# Reading the interface of a minibinder for a DUF3489 protein

A lone tryptophan sits in a loop of our target, a DUF3489 domain-containing protein from Alphaproteobacteria. Beside it runs a helix whose small glycines and alanines lie among a histidine, an arginine and lysines. What should a binder place against such a surface?

Target sequence: MASQTPKSSNHKKSKANTAAVSKAATAKPSKLDRVVTLLRQKKGASLEELCTITGWQIHSVRGAIAGSLKKKGHVITSEKIDGIRRYRIGETE

Starting binder, 78 residues in four helices: MSEKERIAEEIIERAYKPLSKAKDMDEFEALLEEEKKDFVKEMAKYFTIEEAKEILEKIEDKYGPIDWFEEEYEKYLQ

Folding the sequences together gives this model.
């Protein structure tokens, strides 16, 4: 009678019924938008490069990666190239 | 600058102090899971969740986006 399939909870369509967060397509890119743009490049970006384009300290850049970018659905990968860790947005979903 | 902004900045800097010592992203995220609990507890002393969101947006230019706390805040409020 009561079946509890773990995957079918993804089919609850009544959850996101809000008139969506209309992101006002703003006229100029935010600092976070610049971060995303840089991370979409083939070589990605190091944390130092991200700090340079935003003016943020390293821990603030890490916070954006751990929070905001993941909330937007981005998958962030990284690899070391010549001793420097570079981050990239992997396109998922 | 408002007194609420000063209080928020102090709480943010306190949370980011140990986070600034992380040597890589893995350590940062592990520390963040602990620090976000204390961060939310401190912010709740002075702000509602709506006030916290507004204040953190106003200072985002300086500290970066701080929205990793929202789910923890909701859990703290029950």
């Amino acid at each position: 009678m009561a079946s509890q399939t773990p995957k079918s909870s993804n089919h609850k369509k009544s959850k996101a019924n809000t008139a969506a967060v209309s992101k006002a397509a703003t006229a100029k890119p935010s600092k976070l938008d610049r971060v995303v743009t840089l991370l979409r490049q083939k070589k990605g970006a190091s944390l130092e490069e991200l700090c340079t384009i935003t003016g943020w300290q390293i821990h603030s850049v890490r916070g954006a990666i751990a929070g905001s970018l993941k909330k937007k659905g981005h998958v962030i990968t990284s690899e070391k190239i010549d001793g420097i860790r570079r981050y990239r947005i992997g396109e998922t979903e | 600058m408002s007194e609420k902004e000063r209080i928020a900045e102090e709480i943010i800097e306190r949370a980011y102090k140990p986070l600034s010592k992380a040597k890589d992203m893995d350590e940062f995220e592990a520390l963040l899971e602990e620090e976000k609990k204390d961060f939310v507890k401190e912010m709740a002393k002075y702000f509602t969740i709506e006030e916290a969101k507004e204040i953190l947006e106003k200072i985002e230019d300086k500290y970066g986006p701080i929205d990793w706390f929202e789910e923890e805040y909701e859990k703290y409020l029950q």

At the outset, binder helix 1 meets target H59, helix 2 lies along target R62, G63 and A66, and helix 3 reaches the target's tryptophan, W56. The following loop covers target S68, and helix 4 reaches target K71.

All structures and binding outcomes here are computed estimates, and none has been measured. Each mutant is compared with its parent, the best design up to that point.

## 1. K23D and M25F

Problem: If this mutant were made, would it lose grip on the target?

Solution: Yes, its predicted grip loosens sharply, and no reliable bound arrangement emerges. In the parent, loop residue K23 only grazes target R62, while M25 on helix 2 nestles against target R62, I65 and A66. A rigid ring may fit there less well than flexible methionine, though either mutation could be responsible.

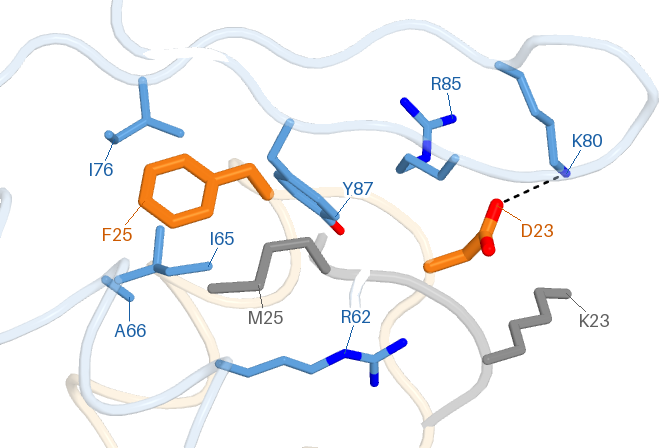
K23D and M25F near target R62, I65, A66 and Y87, with old side chains gray, new ones orange and target residues blue. The close-ups each come from a single predicted structure, whose polar contacts are dashed; the text goes by what most predictions agree on, which may be fewer bonds.

## 2. P65M and E70N

Problem: Could these mutations boost the binder's affinity?

Solution: No, they are predicted to reduce it. Binder loop residue P65 rests on target W56, A64 and S68, whereas methionine lies against target H59, S60 and G63. On helix 4, E70N gives up a salt bridge to target K71. Binder E71 takes that over, but the bridges to target K31 and K70 vanish, suggesting a wider disturbance.

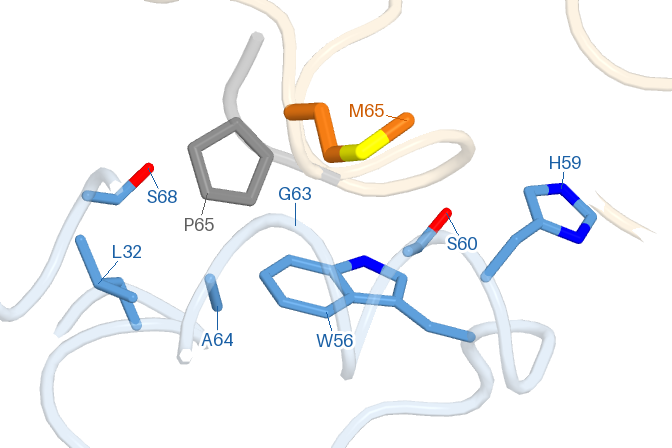
P65M among target W56, H59, S60, G63, A64 and S68.

## 3. Y16F, A22V and D24W

Problem: For binding, is this mutant an upgrade or a downgrade?

Solution: A large predicted downgrade, with no trustworthy pose. The parent's Y16, on helix 1, leans on target H59. In the next loop, the A22 backbone hydrogen-bonds to target R62, which D24 brushes. Losing the tyrosine hydroxyl or crowding the loop could each contribute.

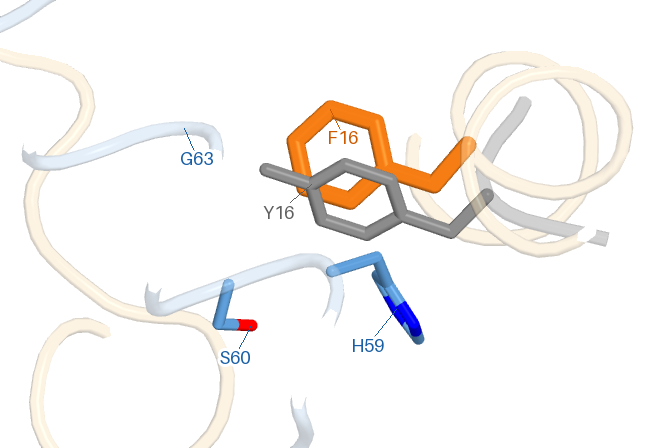
Y16F beside target H59, S60 and G63.

## 4. L19F and F28Y

Problem: Would these mutations loosen the binder's hold?

Solution: Yes, greatly in the prediction, which cannot place the binder reliably. The parent's L19, on helix 1, hardly reaches target H59, but F28 on helix 2 covers target H59, R62, G63 and A66. Glycine lets a ring approach the backbone closely, perhaps leaving no room for an added hydroxyl.

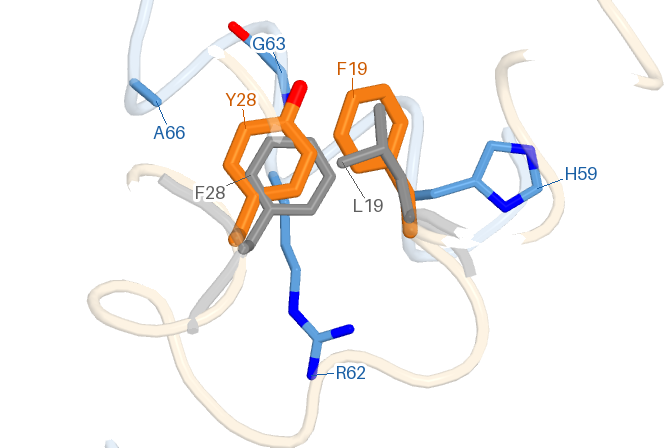
L19F and F28Y facing target H59, R62, G63 and A66.

## 5. F28D, K62M and D67Q

Problem: Could this combination strengthen binding?

Solution: No, computed binding falls steeply, leaving no credible complex. F28D replaces the ring over target G63 with a charge that is probably costly to bury. D67Q alters a loop residue that hydrogen-bonds to target S68, while K62M, on helix 3, alters one that merely skims target W56.

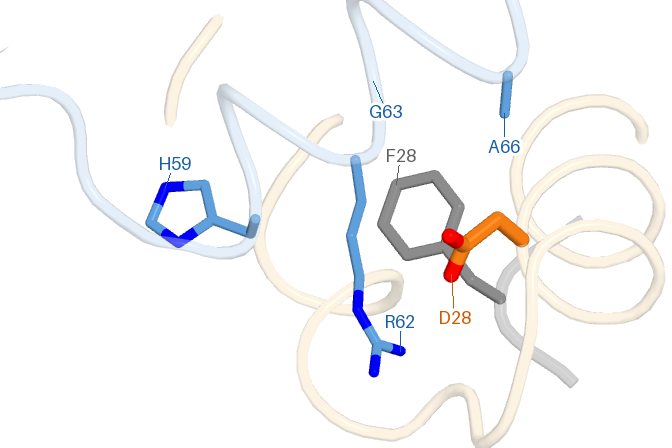
F28D opposite target H59, R62, G63 and A66.

## 6. K23W, E29Q and D61I

Problem: Is this mutant a step up or a step down?

Solution: A step down in predicted binding. On helix 2, E29Q loses its salt bridge to target K70. On helix 3, D61I keeps its backbone hydrogen bonds but trades a salt bridge with target K31 for packing. A new backbone bond from binder W23 to target R62 apparently cannot make up for the lost charge pairing.

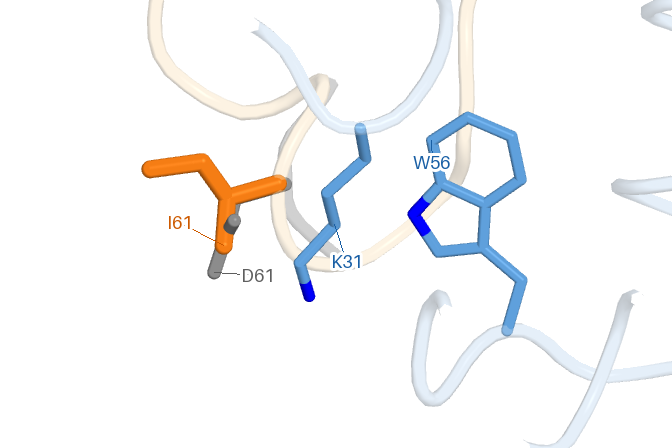
D61I beside target K31 and W56.

## 7. L32F, I66F and D67G

Problem: If this mutant were made, would its grip slacken?

Solution: No, its predicted grip tightens, and it becomes the parent. On helix 2, binder L32 scarcely meets target A66, whereas F32 spreads over target G63, A66 and G67. A broad ring plausibly suits this flat patch.

In the binder's loop, F66 begins to graze target S68, and G67 hydrogen-bonds to that serine through its backbone, replacing the aspartate's contacts. Binder W68 shifts from target G63 to G67, and binder E71 replaces E70 as the partner of target K71. The credit belongs to the three mutations together.

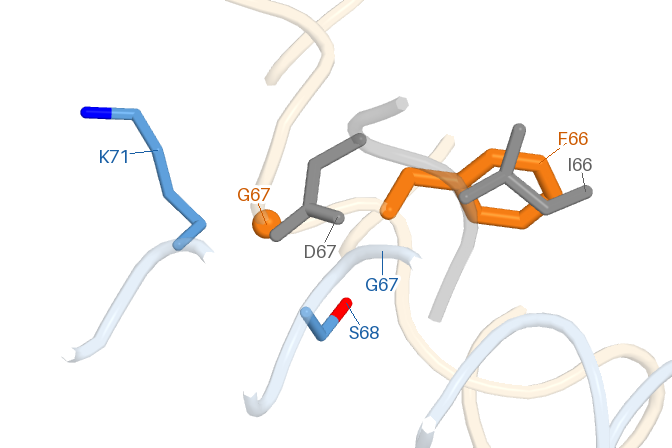
I66F and D67G near target G67, S68 and K71.

## 8. A15F and D38V

Problem: Could this pair raise affinity for the target?

Solution: Yes, predicted affinity rises, and both mutations are carried forward. Neither binder position 15 on helix 1 nor 38 on helix 2 makes lasting contact with the target, before or after. The contacts offer no explanation, although more hydrophobic side chains might improve the binder's own packing.

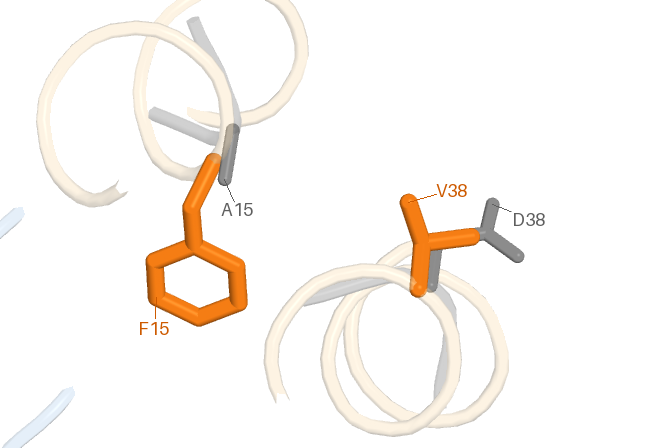
A15F and D38V, with no target residue close enough to draw.

## 9. E60Y and P65T

Problem: Do these mutations upgrade or downgrade binding?

Solution: They are predicted to downgrade it. On helix 3, Y60 keeps the glutamate's backbone bond to target W56 and adds packing, plus hydrogen bonds to target S30, K31 and L32. Binder T65 still bonds to target S68 but loses proline's packing against W56. Added contacts need not mean improvement, and proline's fit or rigidity may matter more.

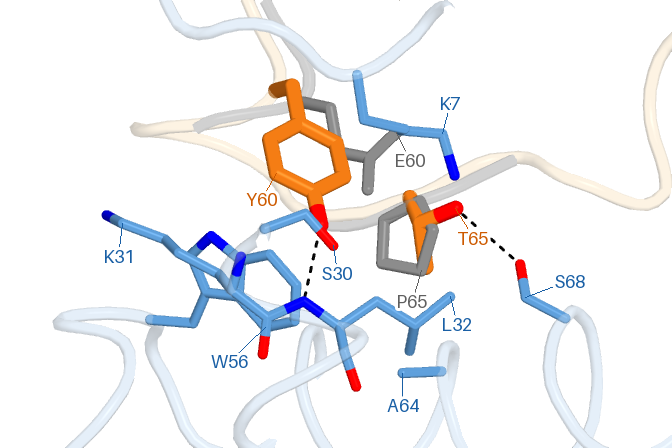
E60Y and P65T among target S30, K31, L32, W56 and S68.

## 10. E9M and E60A

Problem: Would this mutant hold the target less firmly?

Solution: Yes, its modelled hold weakens. Binder position 9, on helix 1, has no stable target contact in either form, and A60 preserves the backbone bond to target W56. The contacts leave this unexplained, though removing negative charge may lessen attraction to a lysine-rich target.

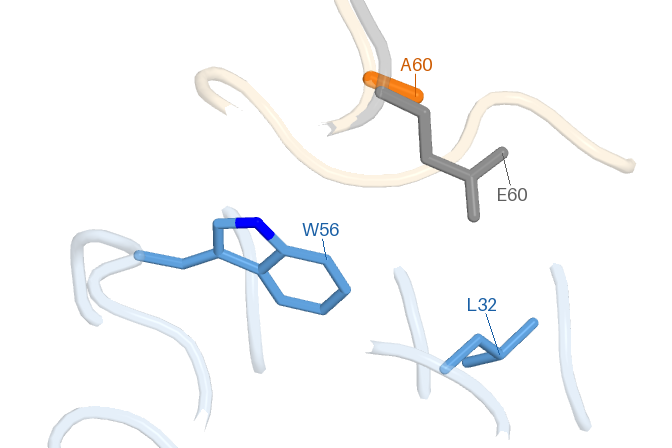
E60A near target L32 and W56.

## 11. Y16R, S20A and E71R

Problem: Could these three mutations boost binding?

Solution: No, predicted binding drops a long way. On helix 1, R16 and A20 still lie against target H59, and the arginine adds hydrogen bonds to target Q57, H59 and S60. On helix 4, however, E71R loses its packing and salt bridge with target K71. Extra positive charge probably suits this basic surface poorly.

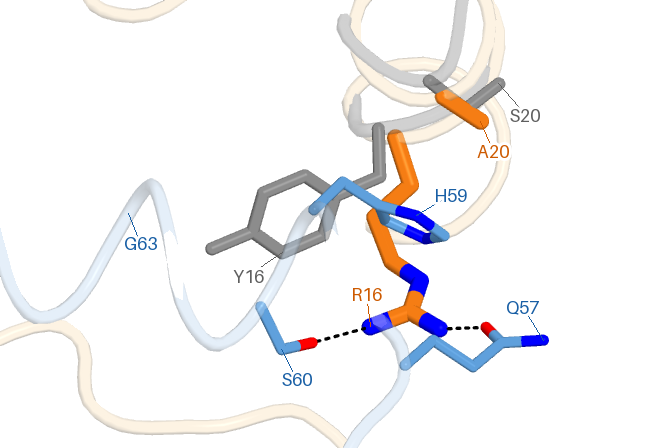
Y16R and S20A beside target Q57, H59 and S60.

## 12. Y16E and F32Y

Problem: For binding, is this pair an upgrade or a downgrade?

Solution: A severe computed downgrade. Both binder positions keep their packing partners, while E16 gains a hydrogen bond to target H59 and Y32 gains one to the backbone of target G63. Polar groups must shed water to enter an interface, and these bonds may not repay that cost.

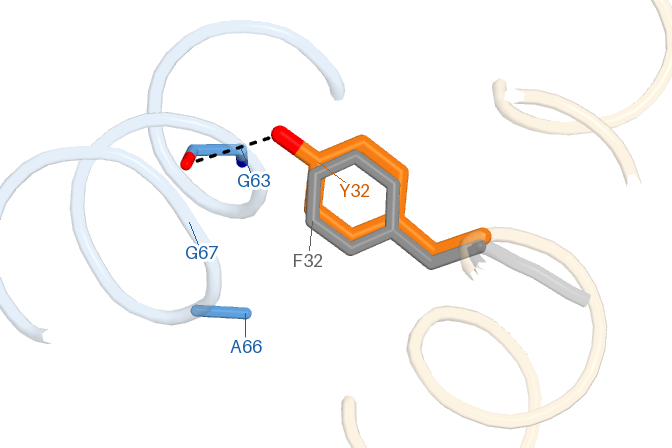
F32Y over target G63, A66 and G67.

## 13. Y63I and F66Y

Problem: If we made this mutant, would it lose grip?

Solution: Yes, its expected grip is much looser. On helix 3, I63 retains the backbone bond to target S60, and in the loop Y66 skims target S68 just as phenylalanine does. Elsewhere, binder M25 loses touch with target Y87. Such modest contact changes do not readily explain so large a drop.

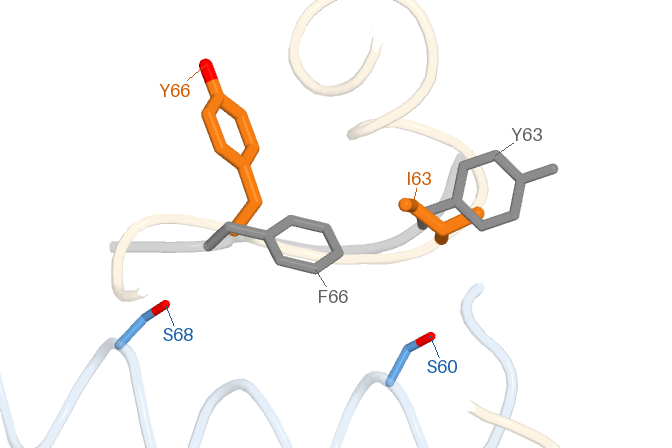
Y63I and F66Y near target S60 and S68.

## 14. D24E and F66S

Problem: Might these loop mutations increase affinity?

Solution: No, modelled affinity decreases. Before and after, binder position 24 only brushes target R62, and position 66 target S68. Binder K23 even gains a backbone bond to target R62. The contacts give no clear cause, though the F66 ring might help support its own loop.

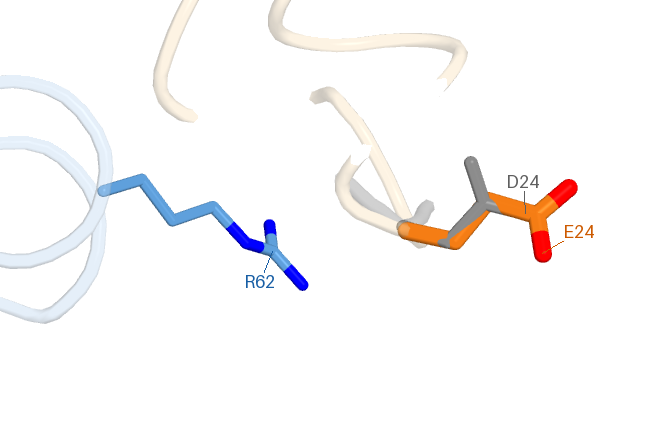
D24E beside target R62.

## 15. M1P and I59L

Problem: Does this mutant move binding up or down?

Solution: Up, by prediction, so it becomes the parent. Neither the binder's first residue nor its position 59 on helix 3 engages the target steadily in either version. Any benefit is presumably indirect, perhaps through how helix 3 settles next to target W56.

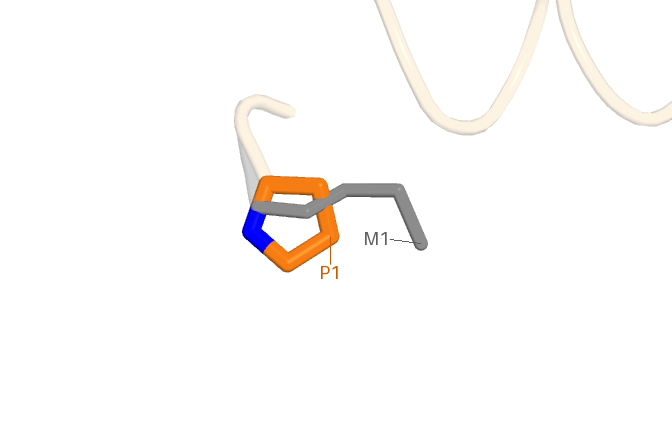
M1P, with no target residue near enough to show.

## 16. M25W, G64F and P65D

Problem: Would these mutations weaken the binder's grip?

Solution: Yes, its predicted grip weakens drastically, and no dependable pose remains. The parent's M25 fits against target R62, I65 and Y87. In its loop, G64 passes lightly by target W56 and S60, while P65 sits among target L32, W56, A64 and S68. Bulky rings may crowd these sites, and aspartate seems ill suited to proline's largely nonpolar niche.

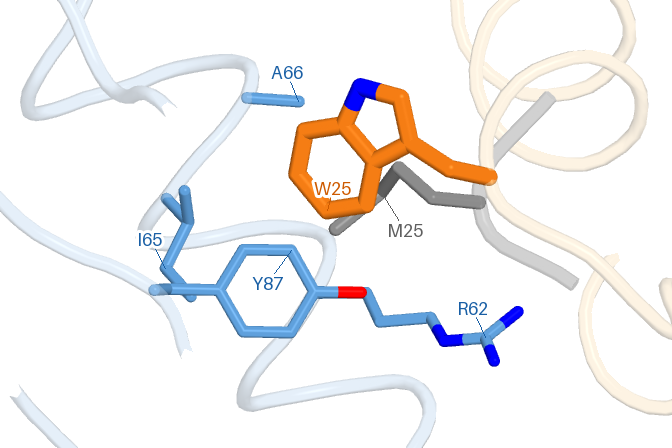
M25W near target R62, I65, A66 and Y87.

## 17. F28L, E29R and K62M

Problem: Could this mutant bind more tightly?

Solution: No, it is predicted to bind far more weakly, and its placement is uncertain. Leucine probably covers less than the F28 ring does around target G63. E29R puts a positive charge where the parent pairs with target K70, inviting repulsion. K62M again alters only a glancing contact with target W56.

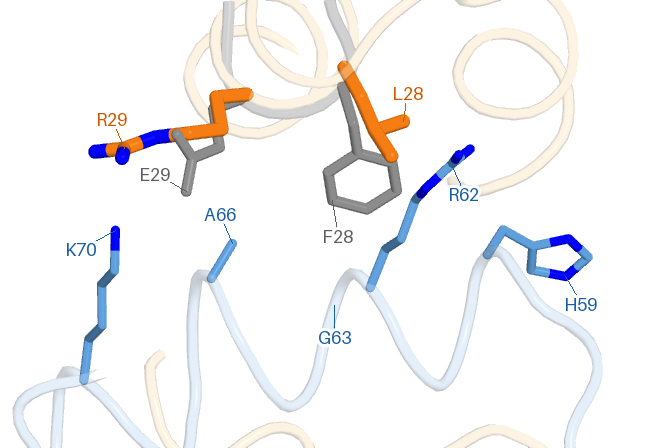
F28L and E29R laid onto the parent's pose, near target H59, R62, G63, A66 and K70.

## 18. F28S and E60F

Problem: Is this mutant an upgrade or a downgrade?

Solution: A major predicted downgrade. Binder S28 hydrogen-bonds to target H59 in place of the ring's broad packing, and F60 trades the backbone bond to target W56 for packing against target L32 and W56. The binder shifts: its Y16 and S20 no longer rest on target H59, and its A22 releases target R62. This suggests that F28 helps seat the interface.

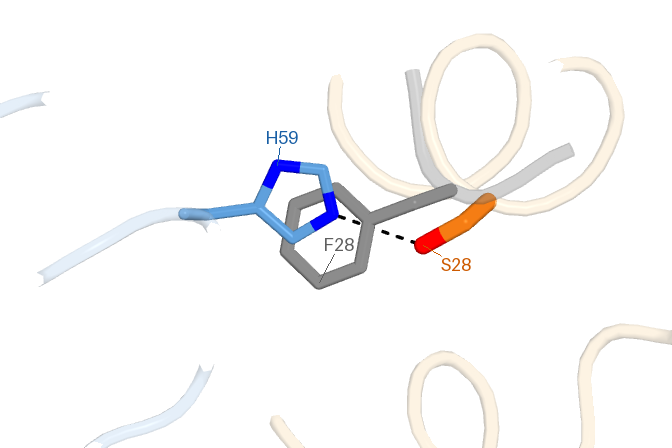
F28S beside target H59, with the parent laid onto the mutant's pose.

## 19. E29D and P65Y

Problem: If this mutant were made, would its hold loosen?

Solution: Yes, its computed hold loosens greatly. Binder D29 keeps its charge but loses the salt bridge to target K70, probably because it is one carbon shorter. Binder Y65 still meets target L32 and S68, but gives up proline's contacts with W56 and A64 and its backbone bond to S68. New packing by binder Y16 and M25 apparently does not compensate.

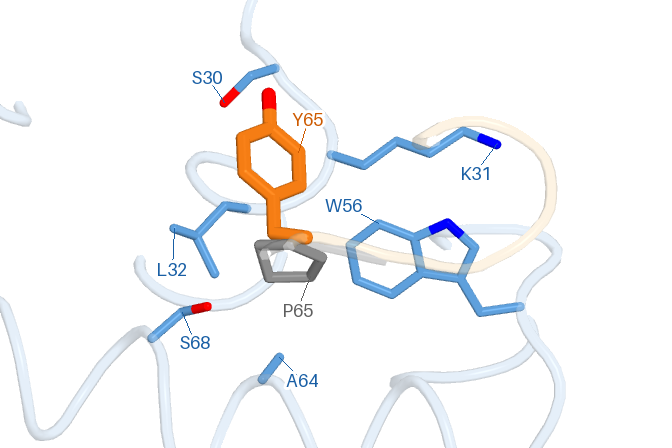
P65Y among target L32, W56, A64 and S68.

## What this target wants

The best design is mutant 15, which carries M1P, A15F, L32F, D38V, I59L, I66F and D67G. It is predicted to bind far better than the starting binder, with a confidently modelled interface.

Final sequence: PSEKERIAEEIIERFYKPLSKAKDMDEFEALFEEEKKVFVKEMAKYFTIEEAKEILEKLEDKYGPFGWFEEEYEKYLQ

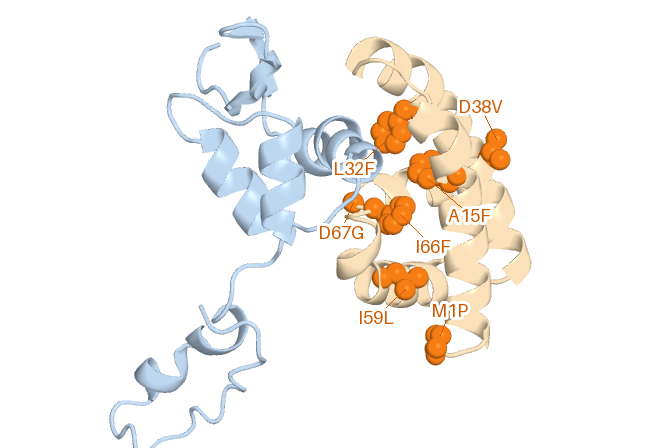
The final complex, with the target pale blue, the binder pale orange and side chains that differ from the start as orange spheres.

Every mutant combines mutations, so preferences at single positions are inferences. The predictions favor flat, nonpolar rings over target G63, A66 and G67, supplied by binder F28 and F32. Beside them, they favor binder Y16 against target H59 and a flexible M25 against target R62, I65 and Y87. In the binder's loop, they favor a compact P65 against target W56, followed by F66 and a G67 whose backbone bonds to target S68.

Around this core, the predictions favor acids that reach the lysines: binder E29 for target K70, D61 for target K31, and E71 for target K71. Backbone hydrogen bonds from binder A22, E60, D61 and Y63 complete the interface, though keeping those bonds does not make their side chains interchangeable. Positions away from the target can also help.

The predictions argue against replacing binder F28 or P65, enlarging M25, adding hydroxyls to the central rings, or shortening, neutralizing or reversing those acids. They favor close fit and complementary charge over simply adding hydrogen bonds.